Interviewer: The target is a SET domain-containing protein from Bacteroidota: MLYVKKSKLPKAGKGLFTDTEIQKGEIVCEYEGEKVTWKECLRRNENQEGKGGYYFHITDRNCIDAQHTLWALGRYANDAGGTSKVVGLKNNAKYEVIKNKPYIVAIKKINANEEIFVSYGKAYWDAMMED

The starting design is an 85-residue minibinder: SRLEELAERFRRLMEEVKKYMPPGPIPFLFLALFGDEPPPIKNYRKGVRIADRILSENKEISEEEKEELLRELREALEELEEEEQ

Here is the predicted structure of the unmutated complex.
Amino acid sequence: MLYVKKSKLPKAGKGLFTDTEIQKGEIVCEYEGEKVTWKECLRRNENQEGKGGYYFHITDRNCIDAQHTLWALGRYANDAGGTSKVVGLKNNAKYEVIKNKPYIVAIKKINANEEIFVSYGKAYWDAMMED
Amino acid sequence: SRLEELAERFRRLMEEVKKYMPPGPIPFLFLALFGDEPPPIKNYRKGVRIADRILSENKEISEEEKEELLRELREALEELEEEEQ
């Protein structure tokens, strides 16, 4: 079972955790949210004064907006390789699209009560870093 | 206007780059590059860095196509910087 609590990464807010062991290659969860288009993501982003942060792009016709779907577990998974690094904490999952839906998939065994960490990609962090 | 023309060119080049982007989360600053209003010039500089990263990590784009897109983006950025002045 997955659960949400304060992330082990400083200043990362909430994180996603498992209370059971997850094997390499197993699906952790779907990145769930409101199904929208890329154009709708653009429209919403303009209306949010740059405060949106939970958009997921698959294709221009298949995006996810998880900003308001607080019940959706996938939105809580952090990236251990981002700006808030901790010694000994590394990414243990990846995003993978299966049948047009985005999933978080384990890339190694994840022990019970470990935090789920997934790479967002270097382009993401380049966009988020200040000058 | 000249600024609007340059911004539209940059946006179209970023649309080509986006075709090589893997599925994943989208930061709001990346979204701003595709909006109707031109963002501040610093966001265009970030856009070139983001494009370089996306294209460098993609395994299917040829080096020739990657270099052409980056060259066009850098030229567009130079023109935007001149217009800002």
């Amino acid at each position: 079972m997955l659960y949400v609590k304060k992330s082990k990464l400083p200043k990362a807010g909430k994180g996603l955790f498992t209370d059971t062991e997850i094997q390499k290659g197993e699906i952790v969860c779907e990145y769930e949210g409101e199904k929208v288009t890329w154009k709708e993501c653009l429209r919403r982003n303009e209306n949010q004064e740059g405060k949106g942060g939970y958009y997921f792009h698959i294709t221009d016709r298949n995006c996810i907006d998880a900003q308001h779907t607080l019940w959706a577990l996938g939105r809580y998974a952090n990236d251990a390789g981002g700006t808030s690094k901790v010694v000994g904490l590394k990414n243990n999952a990846k995003y993978e699209v299966i049948k047009n839906k985005p999933y978080i998939v384990a890339i190694k065994k994840i022990n019970a009560n470990e935090e789920i960490f997934v790479s967002y990609g270097k382009a993401y962090w380049d966009a988020m870093m200040e000058d | 206007s000249r600024l609007e023309e340059l911004a539209e060119r940059f946006r179209r080049l970023m649309e080509e780059v986006k075709k090589y982007m893997p599925p994943g989360p989208i930061p709001f600053l990346f979204l701003a590059l595709f909006g109707d209003e031109p963002p501040p010039i610093k966001n265009y500089r970030k856009g070139v860095r983001i494009a370089d990263r996306i294209l460098s990590e993609n395994k299917e784009i040829s080096e020739e196509e990657k270099e052409e897109l980056l060259r066009e983006l850098r030229e567009a950025l130079e023109e935007l910087e001149e217009e800002e002045q």

Where do they meet?

Designer: The binder's loop around residues 21 to 27 lies against the target's Tyr55, Phe56 and His57. Its second helix meets target Trp38, Leu42 and Asn45, and its third faces the stretch from Lys122 to Met129. Every structure and outcome here is computed, so the verdicts reflect predicted interface scores, not measured affinities.

Interviewer: What does Ile50Val do in the binder's third helix?

Designer: It scores above the starting design and is kept. Isoleucine touches target Ala127, while valine touches Asp126 too, perhaps because a shorter side chain lets the helices settle together. Hydrogen bonds from binder Phe28 and Lys46 are lost, so contacts only partly explain the gain.

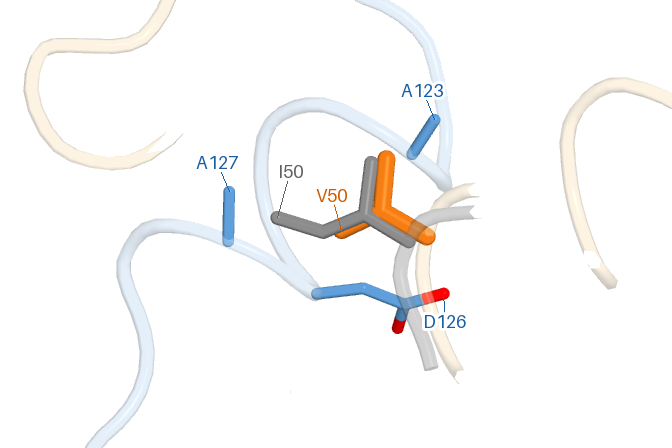
Ile50Val beside target Ala123, Asp126 and Ala127, with the old side chain gray, the new one orange and target residues blue. Dashes in these pictures mark polar contacts in a single prediction; the discussion ignores those that don't recur across predictions.

Interviewer: And Ile26Val in the loop, with Arg49Ile in the third helix?

Designer: This candidate scores above the best design so far, and both mutations carry forward. Val26 loses target Phe56 but keeps Trp38, Tyr55 and His57, including the backbone hydrogen bond to Tyr55. Ile49 rests against target Asp126, whose backbone the arginine hydrogen-bonded. Binder Phe28 regains its bond to target Asn45. Neither mutation can be credited alone.

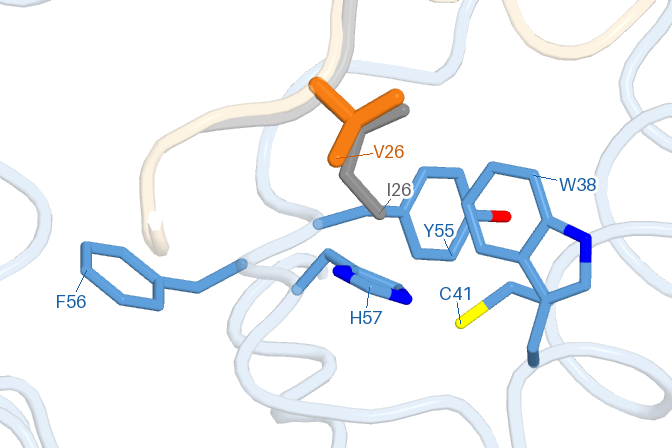
Ile26Val with target Trp38, Cys41, Tyr55, Phe56 and His57.

Interviewer: What about Phe34Met with Ile41Val?

Designer: The pair scores below the best design so far. Phe34, in the second helix, covers target Trp38 and Leu42, whereas methionine reaches only Trp38. Binder Gly24 also loses its backbone hydrogen bond to target His57. Position 41 has no steady target contact either way.

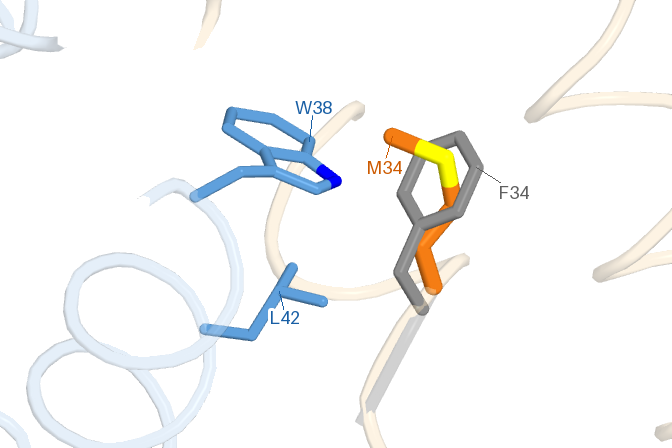
Phe34Met with target Trp38 and Leu42.

Interviewer: How does Phe28Pro fare at the start of the second helix?

Designer: Its score falls below the best design so far. Phe28 lies against target Gly50, Gly52 and Met128 and makes a backbone hydrogen bond to Asn45. Proline only grazes the target, probably because it has neither a broad aromatic ring nor a backbone NH.

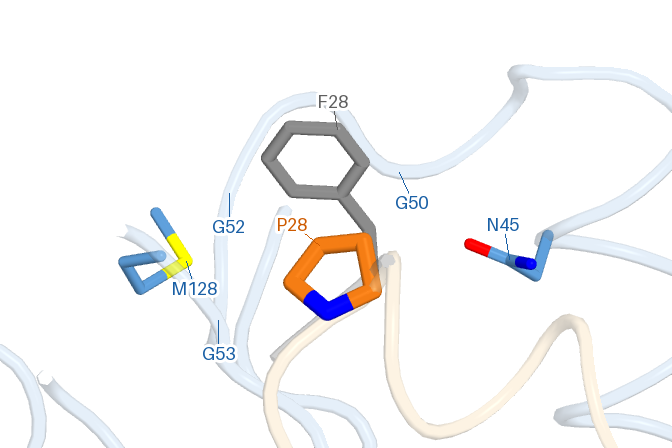
Phe28Pro with target Asn45, Gly50, Gly52, Gly53 and Met128.

Interviewer: And Leu31Ser, further along that helix?

Designer: That scores below the best design so far. Leucine nestles among target Trp38, Leu42, Asn45 and Tyr55. Serine hydrogen-bonds to the Leu42 backbone and touches Glu46, which apparently cannot replace a nonpolar side chain filling that space.

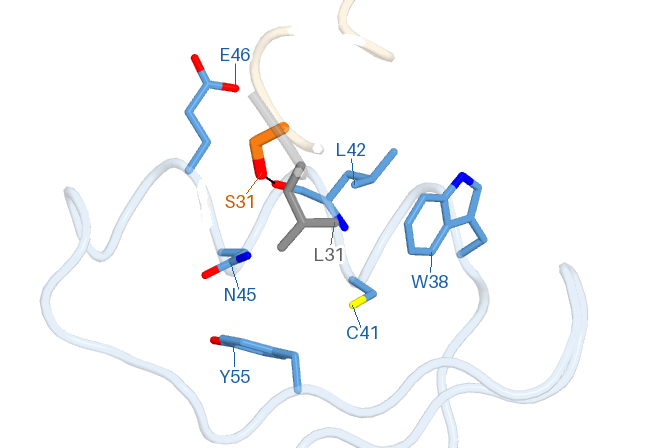
Leu31Ser with target Trp38, Cys41, Leu42, Asn45, Glu46 and Tyr55.

Interviewer: What happens with Phe34Val?

Designer: The candidate lands far below the best design so far. Valine keeps target Leu42 but loses Trp38, suggesting that a small, branched side chain cannot stand in for the ring. Binder Pro27 also slips off target Ala127 and Met128.

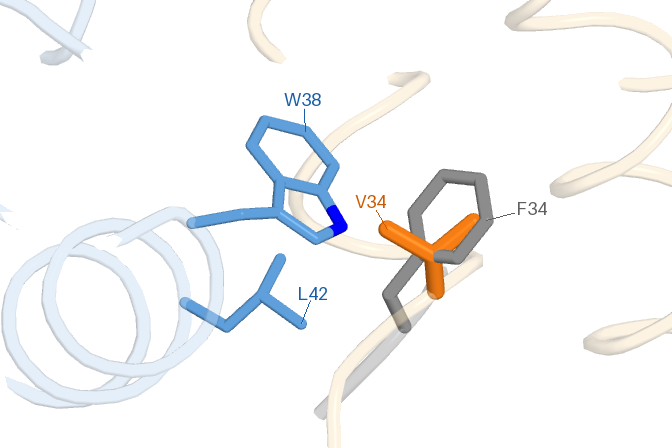
Phe34Val with target Trp38 and Leu42.

Interviewer: And Pro27Asn in the loop?

Designer: It scores about level with the best design so far and is not adopted. Proline touches target Tyr124, Ala127 and Met128, and asparagine only Tyr124. Binder Leu29 picks up Ala127, which may compensate.

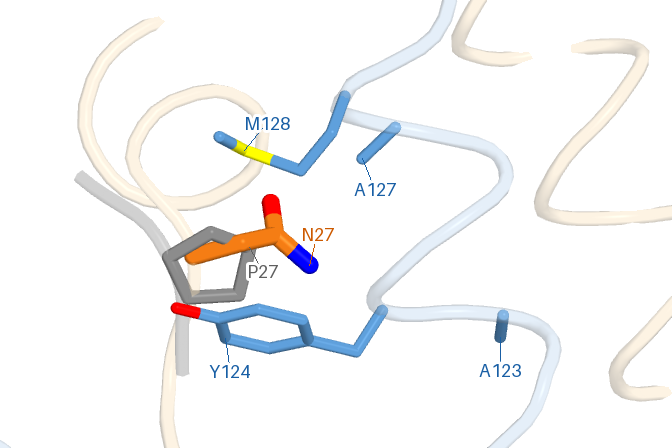
Pro27Asn with target Ala123, Tyr124, Ala127 and Met128.

Interviewer: What of Leu29Phe with Ala32Glu, both in the second helix?

Designer: Together they score below the best design so far. Position 29 trades target Met128 for Ala127, while position 32 only brushes Asn45 either way. Binder Pro27 loses Met128 too, and Phe28 loses its bond to Asn45. Those losses may matter, but the mutations cannot be separated.

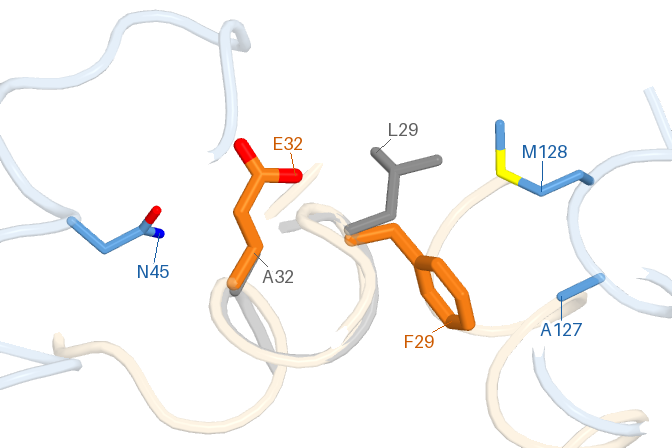
Leu29Phe and Ala32Glu with target Asn45, Ala127 and Met128.

Interviewer: How about Phe30Ile with Pro39Leu?

Designer: This pair comes out above the best design so far, and both are kept. Phe30, in the second helix, leans on target Trp38. Isoleucine meets Ala127 instead, which binder Leu29 gains and Pro27 gives up. Nonpolar packing there may help, though loop position 39, without steady target contact before or after, could contribute indirectly.

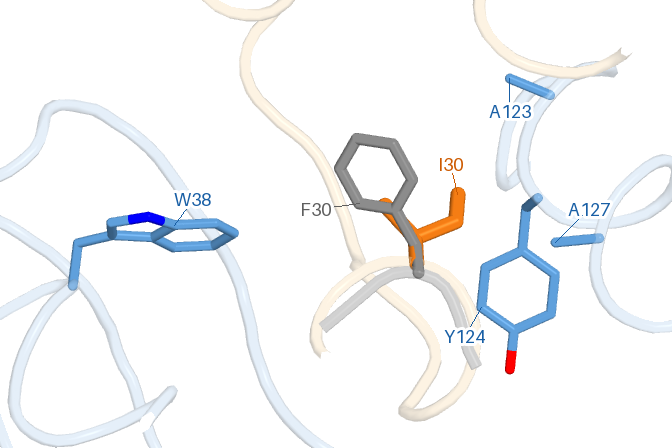
Phe30Ile with target Trp38, Ala123, Tyr124 and Ala127.

Interviewer: And Glu57Asp in the third helix?

Designer: The score is essentially unchanged, so the best design so far stays. Glutamate only skims target Lys122, and the shorter aspartate has no steady contact, so there seems little to lose.

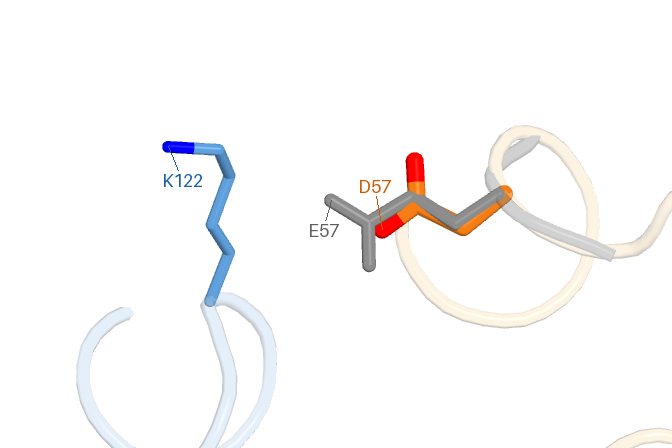
Glu57Asp with target Lys122.

Interviewer: What does Phe34Met do on its own?

Designer: It scores below the best design so far. Methionine touches target Trp38 and Leu42 here, as phenylalanine does, but binder Met21 and Gly24 lose their hold on target His57. A rigid ring may support the loop's position better than a flexible chain.

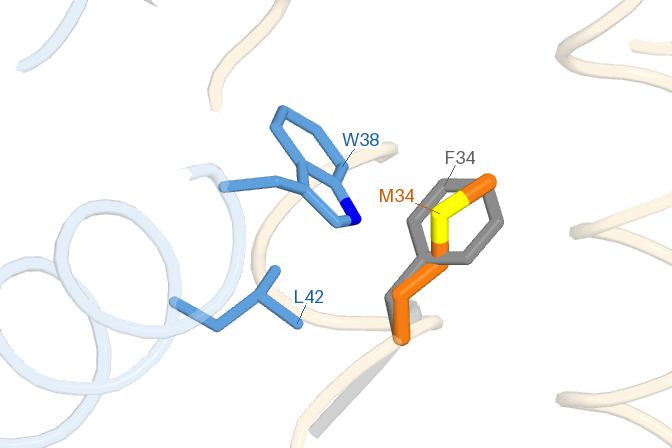
Phe34Met with target Trp38 and Leu42.

Interviewer: And Pro25Glu in the loop, with Lys46Arg in the third helix?

Designer: The score drops far below the best design so far, and the binder cannot be placed reliably. Pro25 normally sits among target Phe56, Tyr95, Tyr120 and Tyr124. Lys46 hydrogen-bonds to the backbone of target Asp126 and Met129 and forms a salt bridge with Asp131. Putting a charge among aromatic rings is a plausible cause, but neither mutation is isolated.

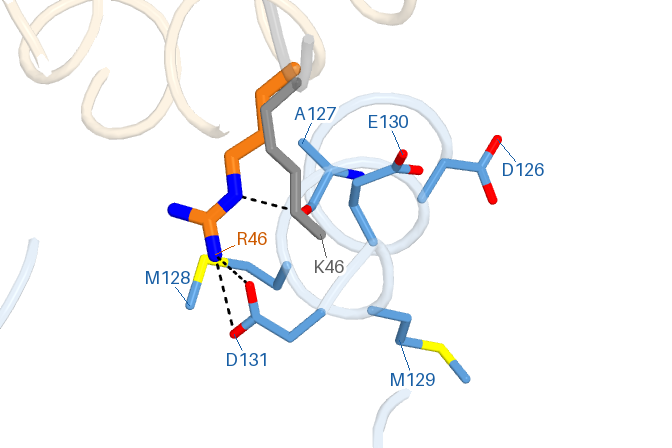
Lys46Arg with target Asp126, Ala127, Met128, Met129, Glu130 and Asp131.

Interviewer: What about Pro25Asn with Val50Thr?

Designer: These score far below the best design so far. Asn25 hydrogen-bonds to target Tyr95 and keeps Tyr124, but loses Phe56 and Tyr120. Thr50 only grazes Ala123 and Ala127, where valine rests on Asp126 and Ala127. Both add polarity at packed positions, and either could be responsible.

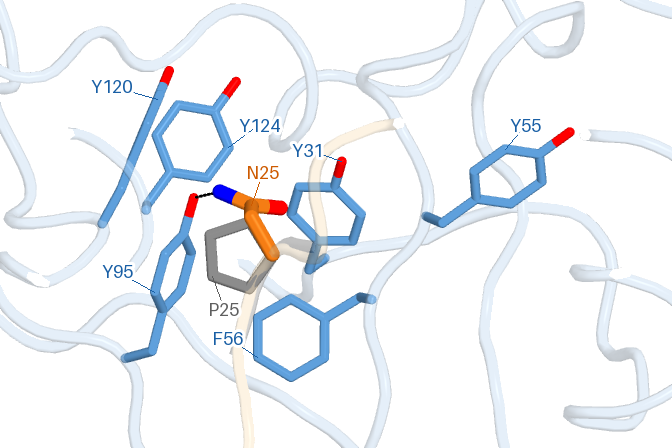
Pro25Asn with target Tyr31, Tyr55, Phe56, Tyr95, Tyr120 and Tyr124.

Interviewer: And Gly24Arg with Phe34Ile?

Designer: Far below the best design so far, with no trustworthy binding arrangement predicted. Gly24 normally pairs its backbone with target His57, and arginine may crowd that close approach. Isoleucine also removes the ring from target Trp38 and Leu42, which could itself account for the drop.

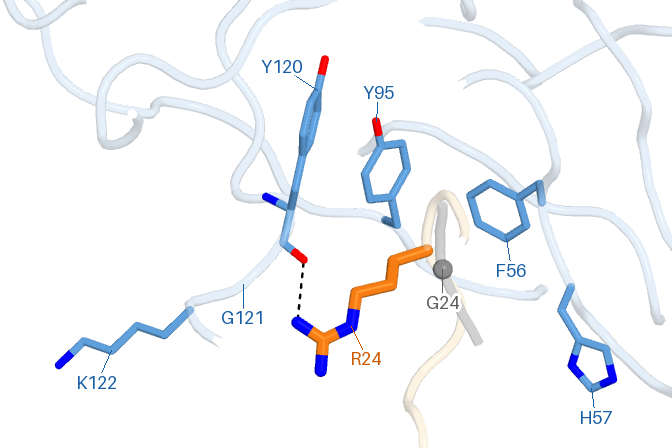
Gly24Arg with target Phe56, His57, Tyr95, Tyr120, Gly121 and Lys122.

Interviewer: How does Ile49Val compare?

Designer: It roughly ties with the best design so far, so isoleucine stays. Both side chains rest on target Asp126, suggesting the extra carbon matters little. Binder Lys46 loses its bond to that residue's backbone without evident cost.

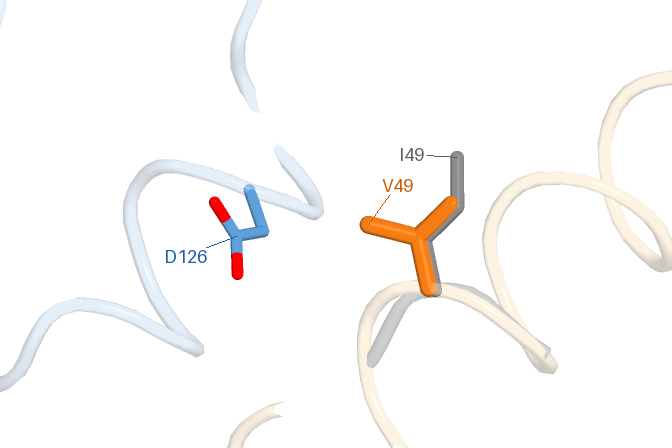
Ile49Val with target Asp126.

Interviewer: And Lys18Leu in the first helix, with Phe34Leu?

Designer: That combination scores far below the best design so far. Lys18 lies against target Trp38 and forms a salt bridge with Asp60, while uncharged leucine merely brushes His57. Leu34 still touches Trp38 and Leu42. Losing the charge, the ring or both may be the cause.

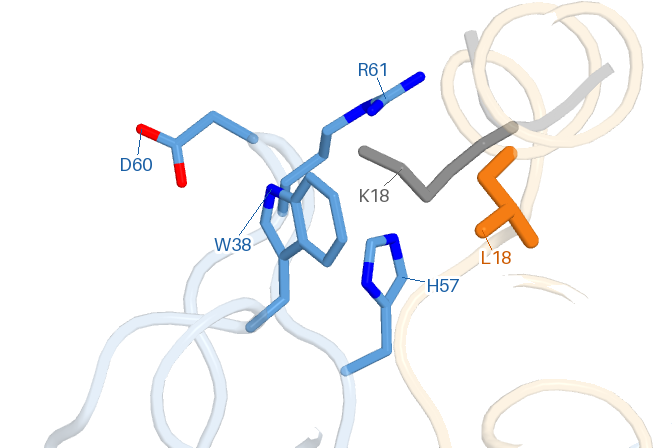
Lys18Leu with target Trp38, His57, Asp60 and Arg61.

Interviewer: What about Phe28Leu with Leu31Glu?

Designer: Their score is far below the best design so far. Leu28 touches target Asn45, Gly50, Lys51, Gly52 and Tyr55, but loses Met128 and the backbone bond to Asn45. Glu31 loses Cys41 and Leu42 and brings a charge beside Trp38. That fits position 31 preferring a nonpolar residue, although either mutation may contribute.

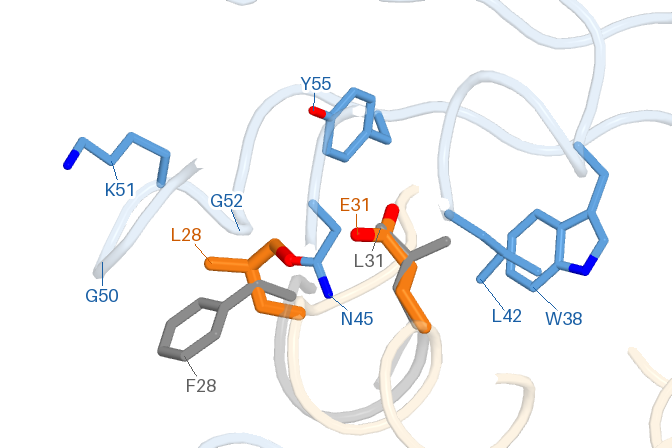
Leu31Glu and Phe28Leu with target Trp38, Leu42, Asn45, Gly50, Lys51, Gly52 and Tyr55.

Interviewer: Which design is best overall?

Designer: The one carrying Ile26Val, Phe30Ile, Pro39Leu, Arg49Ile and Ile50Val. It scores far above the start, with a confidently predicted interface. Its sequence is: SRLEELAERFRRLMEEVKKYMPPGPVPFLILALFGDEPLPIKNYRKGVIVADRILSENKEISEEEKEELLRELREALEELEEEEQ

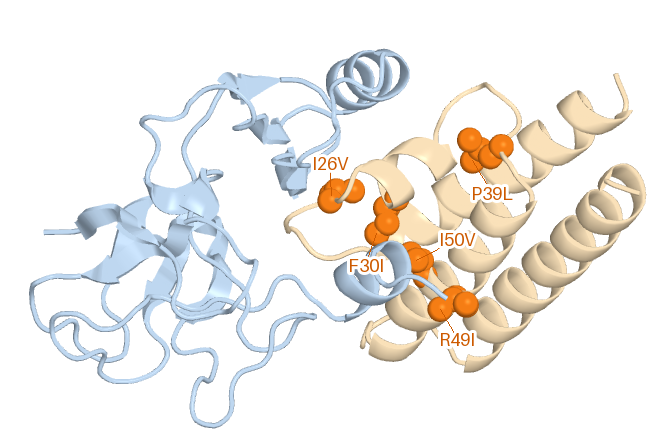
The final complex, with the target pale blue, the binder pale orange and side chains that differ from the start as orange spheres.

Interviewer: What does this target want from a binder?

Designer: The predictions favor a loop with Gly24 and Val26 pairing their backbones with target His57 and Tyr55, and Pro25 among the target's aromatic rings. In the second helix, they favor phenylalanine at 28, leucine at 31 and phenylalanine at 34, the last two covering target Trp38 and Leu42. Around target Asp126 and Ala127, they favor aliphatic side chains: Leu29, Ile30, isoleucine or valine at 49, and Val50.

Binder Lys18, Lys46 and Arg53 form predicted salt bridges with target Asp60, Asp131 and Asp126 respectively, though their individual value is untested. Positions 27 and 57 tolerate the changes tried. The predictions argue against replacing Phe34, putting proline at 28 or making 31 polar. Less certainly, since those mutations come paired with others, they also disfavor bulk at 24 and polar side chains at 25 or 50.